The starting design is a 93-residue minibinder that lays two helices against a CdiI immunity protein domain-containing protein from Curtobacterium.

Target: MPDDVSPVDLVDLESLTKQYPHSWTLMGAYCTVDWRDEYETAERLYDDAFGRMNRGELEEIDAELGGIAAEYPTDDAIERLLDTIGTGLDPSLDTGRTPVQWLGDLRRHVRGLIDARDA

Starting binder: SLSVDGRIARVEAMKQATIEFLAGVEAEIEEDQRYVDEYEDKRARGEASEEDEEYLRYYIRLRSLYEGLAEGLQQWIAAFEDFLARFYEERAQ

The binder's second helix supplies most of the interface, a largely hydrophobic stretch flanked by salt bridges to target Glu14 and Asp48. Its first helix reaches target Thr32 and the acidic residues just beyond. All structures and binding effects here are computed, not measured. Each variant makes one mutation in the incumbent, the best binder so far.

Problem: Binder Gly72 hydrogen-bonds through its backbone to target Trp24. Does glutamine in place of Gly72 make the association less stable?

Solution: Yes, the predicted association is far less stable, with no reliable binding pose. Glycine probably permits a close approach that leaves no room for glutamine.

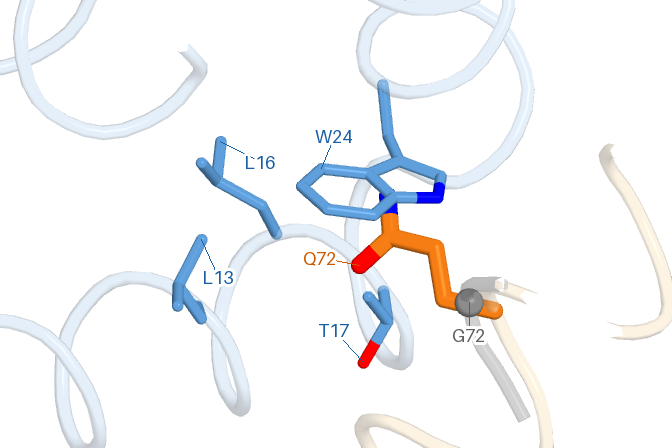
Glutamine (orange) in place of Gly72 (gray), overlaid on the earlier pose, with target Leu13, Leu16, Thr17 and Trp24 (blue). Each close-up shows one of several predicted models, with close polar atoms joined by dashes; some don't hold up in repeat predictions, and the text doesn't count them.

Problem: The backbone of binder Gly68 hydrogen-bonds to target Thr17. With alanine in place of Gly68, does the variant bind better or worse than the incumbent?

Solution: Better; predicted binding improves, and this variant becomes the incumbent. Alanine keeps the bond and adds packing against target Glu14, though binder Arg10 stops packing against target Asp37. The methyl group likely fills a small space and steadies the helix.

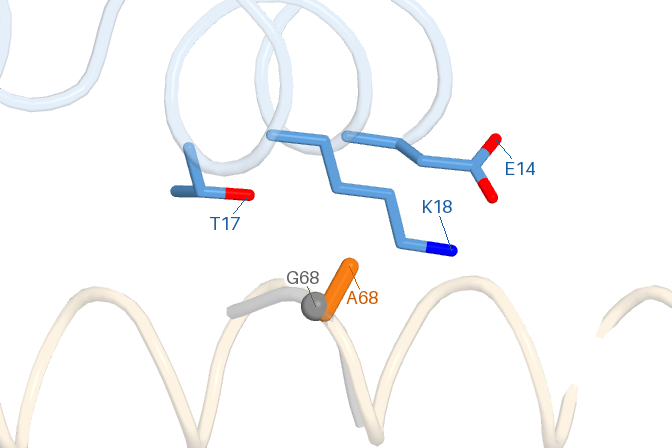
Alanine in place of Gly68, with target Glu14, Thr17 and Lys18.

Problem: Binder Leu65 rests against target Leu10, Val11 and Glu14. Would isoleucine in place of Leu65 give a better binder?

Solution: No, a worse one is predicted. Isoleucine misses Val11, and binder Ala68 loses its contacts, although binder Arg10 and Ser64 gain polar links to target Asp34 and Lys18, respectively. Branching nearer the backbone may shift how the helix sits.

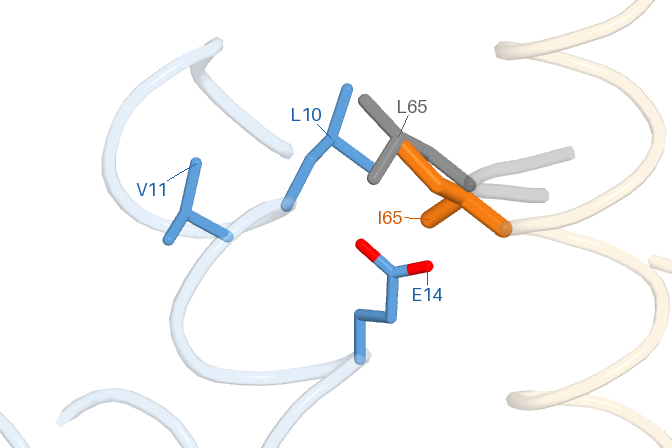
Isoleucine in place of Leu65, with target Leu10, Val11 and Glu14.

Problem: Binder Phe83 leans on target Tyr30. Does methionine in place of Phe83 destabilize the association?

Solution: No, the modelled association becomes more stable, and the mutation is kept. Methionine touches target Ala29 as well as Tyr30, perhaps because a flexible chain follows this surface better than a rigid ring.

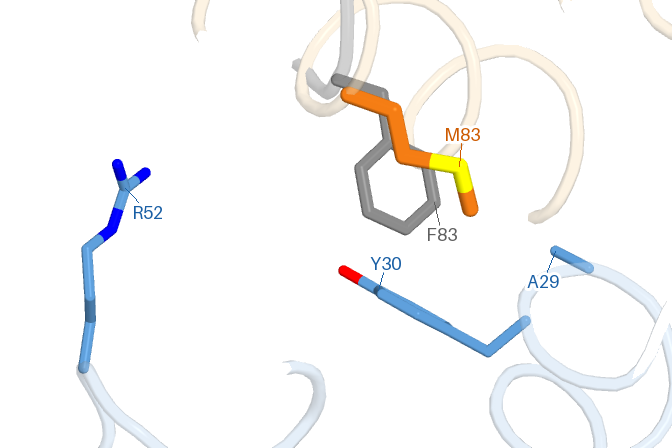
Methionine in place of Phe83, with target Ala29, Tyr30 and Arg52.

Problem: Binder Gln75 only grazes target Thr17, Pro21, Trp24 and Thr25. Does the variant with tryptophan in place of Gln75 bind more or less tightly than the incumbent?

Solution: Far less tightly; predicted binding drops, and no convincing pose emerges. The large indole probably cannot fit at this spot.

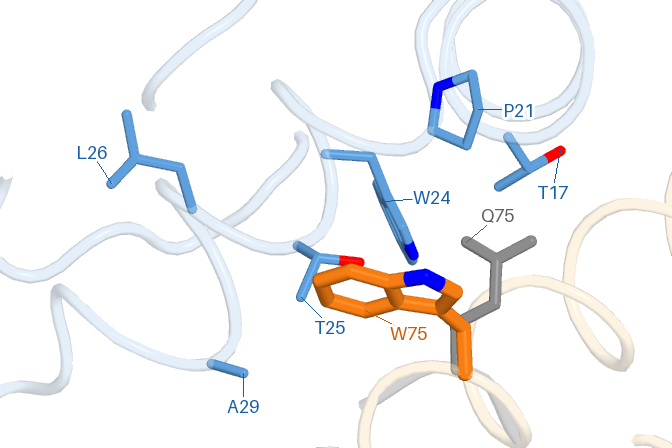
Tryptophan in place of Gln75, overlaid on the earlier pose, with target Thr17, Pro21, Trp24 and Thr25.

Problem: Binder Glu28 lightly brushes target Pro2. Would asparagine in place of Glu28 improve on the incumbent?

Solution: No, the computed result is a far worse binder whose placement is uncertain. So faint a contact does not explain this, though losing the negative charge may matter.

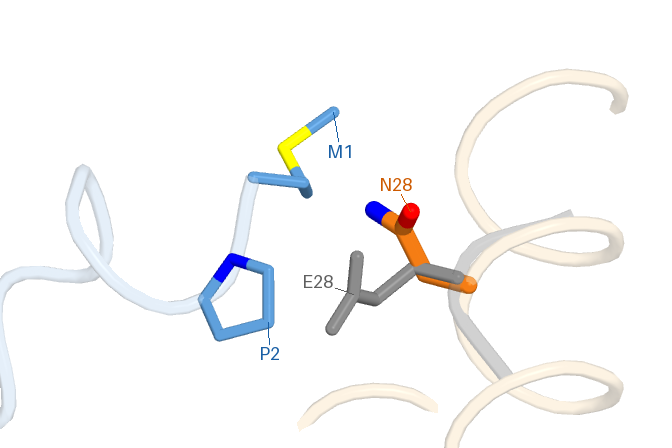
Asparagine in place of Glu28, overlaid on the earlier pose, with target Met1 and Pro2.

Problem: Binder Trp76 nestles against target Trp24, Thr25, Gly28, Ala29 and Ile85, and hydrogen-bonds to the Trp24 backbone. Does tyrosine in place of Trp76 make the complex less stable?

Solution: Yes, predicted stability falls sharply, leaving no dependable pose. Tyrosine's single ring presumably cannot reproduce the indole's breadth and hydrogen-bond geometry.

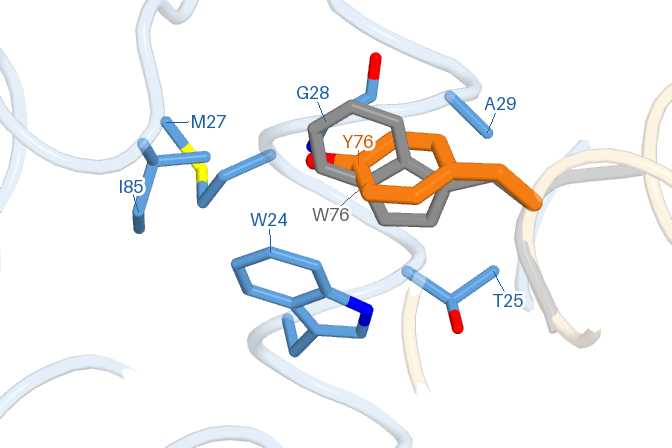
Tyrosine in place of Trp76, overlaid on the earlier pose, with target Trp24, Gly28, Ala29 and Ile85.

Problem: Binder Ala79 makes marginal contact with target Thr25, Ala29 and Tyr30. Does the variant with phenylalanine in place of Ala79 bind the target better or worse?

Solution: Much worse, by prediction, and the binder finds no clear seat. The gap beside alanine is probably too narrow for a ring.

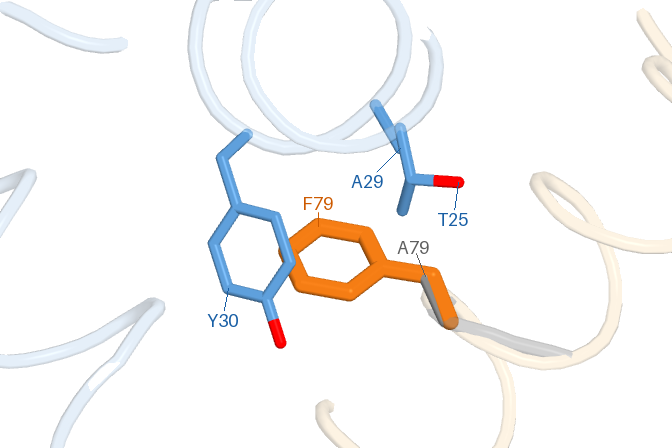
Phenylalanine in place of Ala79, overlaid on the earlier pose, with target Thr25, Ala29 and Tyr30.

Problem: Binder Met14 lies against target Thr32. Would histidine in place of Met14 yield a better binder?

Solution: Yes, a better binder is predicted, and it becomes the incumbent. Histidine retains Thr32 and adds packing and a hydrogen bond with target Asp34, suggesting that a polar ring suits this acidic loop. Elsewhere, binder Phe21 and Val25 gain contact with target Pro2, and binder Phe80 with target Thr32.

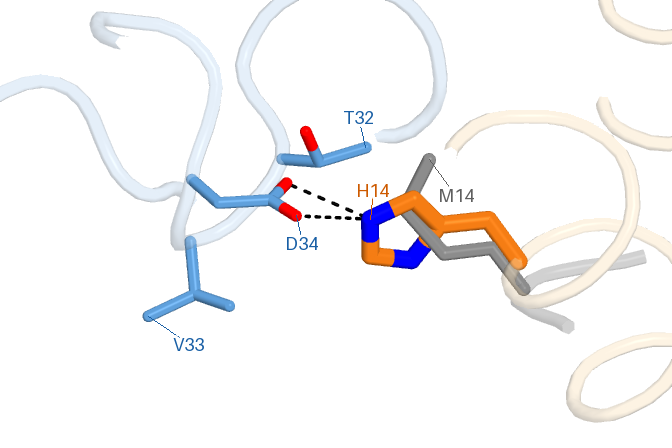
Histidine in place of Met14, with target Thr32, Val33 and Asp34.

Problem: Binder Ala68 touches target Glu14 and hydrogen-bonds through its backbone to target Thr17. Does proline in place of Ala68 weaken the association?

Solution: Yes, the modelled association is far weaker. Proline makes no lasting contact, binder Arg61 loses its salt bridge to Glu14, and binder Phe21 and Val25 leave target Pro2. Lacking an amide hydrogen, proline likely distorts the helix.

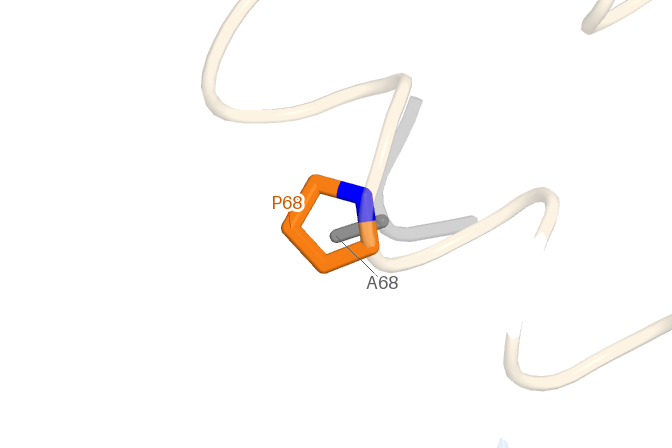
Proline in place of Ala68, with the earlier binder overlaid on the new pose.

Problem: Binder Ala13 has no consistent contact with the target. Does glycine in place of Ala13 help or hurt binding?

Solution: Neither; predicted binding is about the same, so the incumbent stays. Glycine makes no regular contact either, which may explain the tolerance.

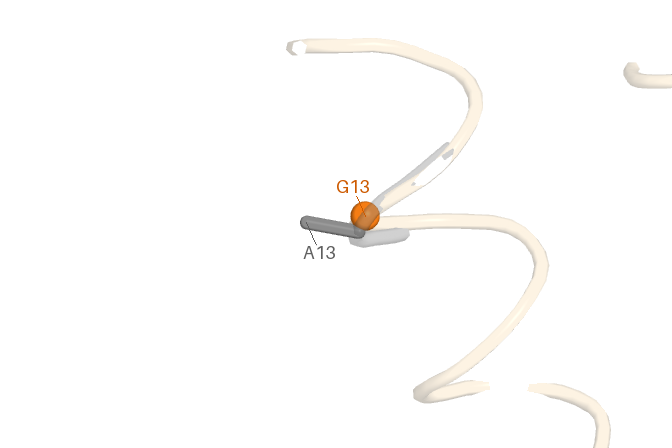
Glycine in place of Ala13, with no target residue near enough to draw.

Problem: In the present incumbent, Glu28 holds no lasting target contact. Would aspartate in place of Glu28 give a better binder?

Solution: No, a roughly equivalent one is predicted, and it is not adopted. Aspartate also lacks a steady partner, and binder Val25 loses target Pro2. The contrast with asparagine suggests that charge matters more than length here, for reasons the contacts do not reveal.

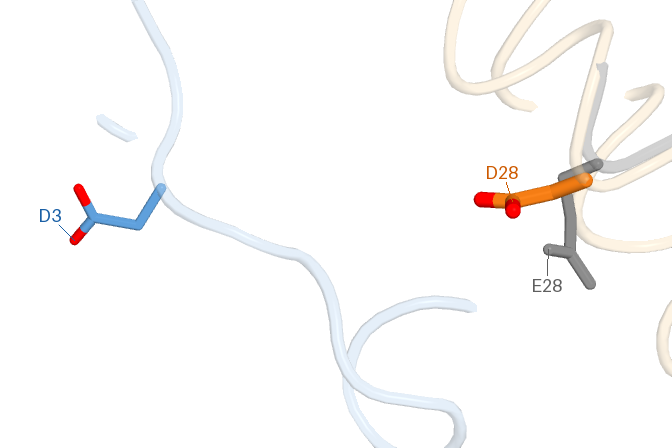
Aspartate in place of Glu28, with target Asp3.

Problem: Binder Trp76 still bonds to the backbone of target Trp24 and covers that residue, Thr25, Gly28, Ala29 and Ile85. Does glutamate in place of Trp76 destabilize the complex?

Solution: Yes, computed stability drops steeply, with no trustworthy pose. Glutamate cannot donate the indole's hydrogen bond, and burying its charge on this largely nonpolar patch is probably costly.

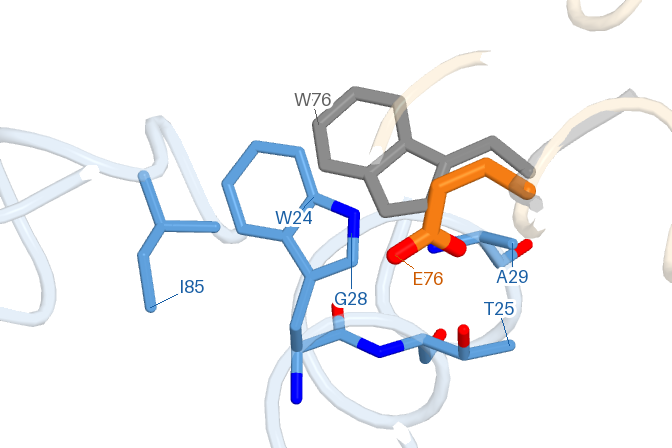
Glutamate in place of Trp76, overlaid on the earlier pose, with target Trp24, Gly28, Ala29 and Ile85.

Problem: Binder Phe80 presses against target Ala29 and Thr32. With proline in place of Phe80, does binding improve or decline?

Solution: It is predicted to decline greatly, and no well-defined arrangement results. Proline likely both removes the aromatic packing and bends the main binding helix.

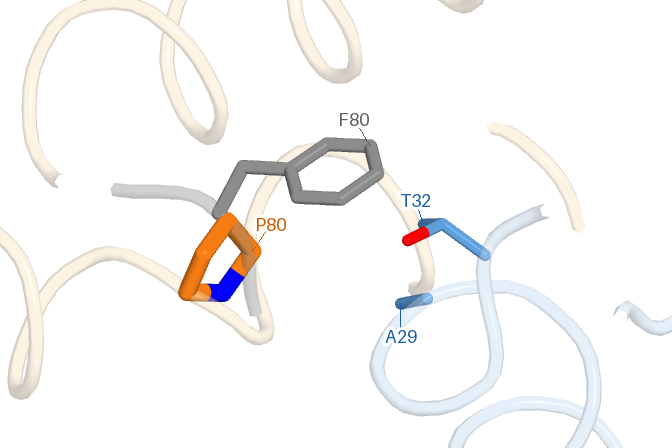
Proline in place of Phe80, overlaid on the earlier pose, with target Ala29 and Thr32.

Problem: Binder Tyr66 contacts target Pro2 and Leu10. Would leucine in place of Tyr66 beat the incumbent?

Solution: No, expected binding is about equal, and tyrosine stays. Leucine keeps only Leu10, while binder Glu28 gains a hydrogen bond to the backbone of target Met1. The ring appears dispensable, or the new bond may offset its loss.

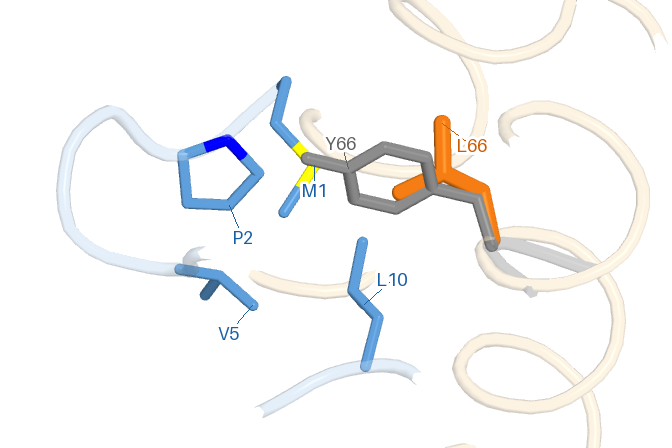
Leucine in place of Tyr66, with target Met1, Pro2, Val5 and Leu10.

Problem: Binder Ala68 sits against target Glu14, its backbone bonded to target Thr17. Does lysine in place of Ala68 make the association less stable?

Solution: Yes, the predicted association is less stable. Lysine touches Glu14 without forming a salt bridge, and the Thr17 bond disappears. The longer side chain may hold the helix away from the target.

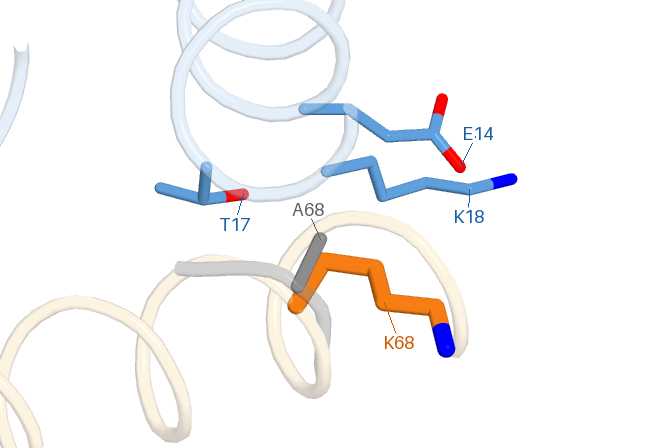
Lysine in place of Ala68, with target Glu14, Thr17 and Lys18.

The best design carries histidine in place of Met14, alanine in place of Gly68 and methionine in place of Phe83. It is predicted to bind far better than the starting design, with a confidently modelled interface.

Final binder: SLSVDGRIARVEAHKQATIEFLAGVEAEIEEDQRYVDEYEDKRARGEASEEDEEYLRYYIRLRSLYEALAEGLQQWIAAFEDMLARFYEERAQ

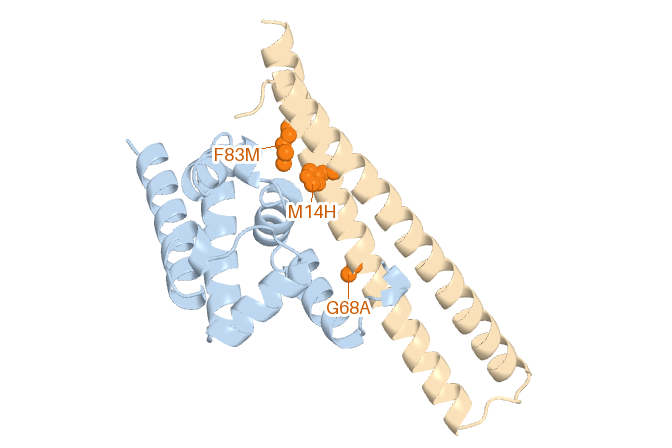
The whole final complex, with the target pale blue, the binder pale orange and the mutated side chains as orange spheres.

Against this target, the predictions favor a closely fitted second helix centered on binder Trp76, whose indole spans the patch around target Trp24 and Ala29. Nearby, they favor small binder residues: alanine at 68 and 79, and glycine at 72. Hydrophobic packing extends to either side through binder Leu65, tyrosine or leucine at 66, Phe80 and a flexible Met83.

Toward the edges, they favor binder His14 as a hydrogen-bond partner for target Asp34, and an acidic side chain at binder position 28. The model also pairs binder Arg7, Arg10, Arg61 and Arg86 with the target's acidic residues, and binder Asp82 with target Arg52, although no variant tests these salt bridges.

In the binder, the predictions argue against long or bulky side chains at 68, 72 and 79, tryptophan at 75, isoleucine at 65, asparagine at 28, proline within the second helix, and exchanging Trp76 even for tyrosine.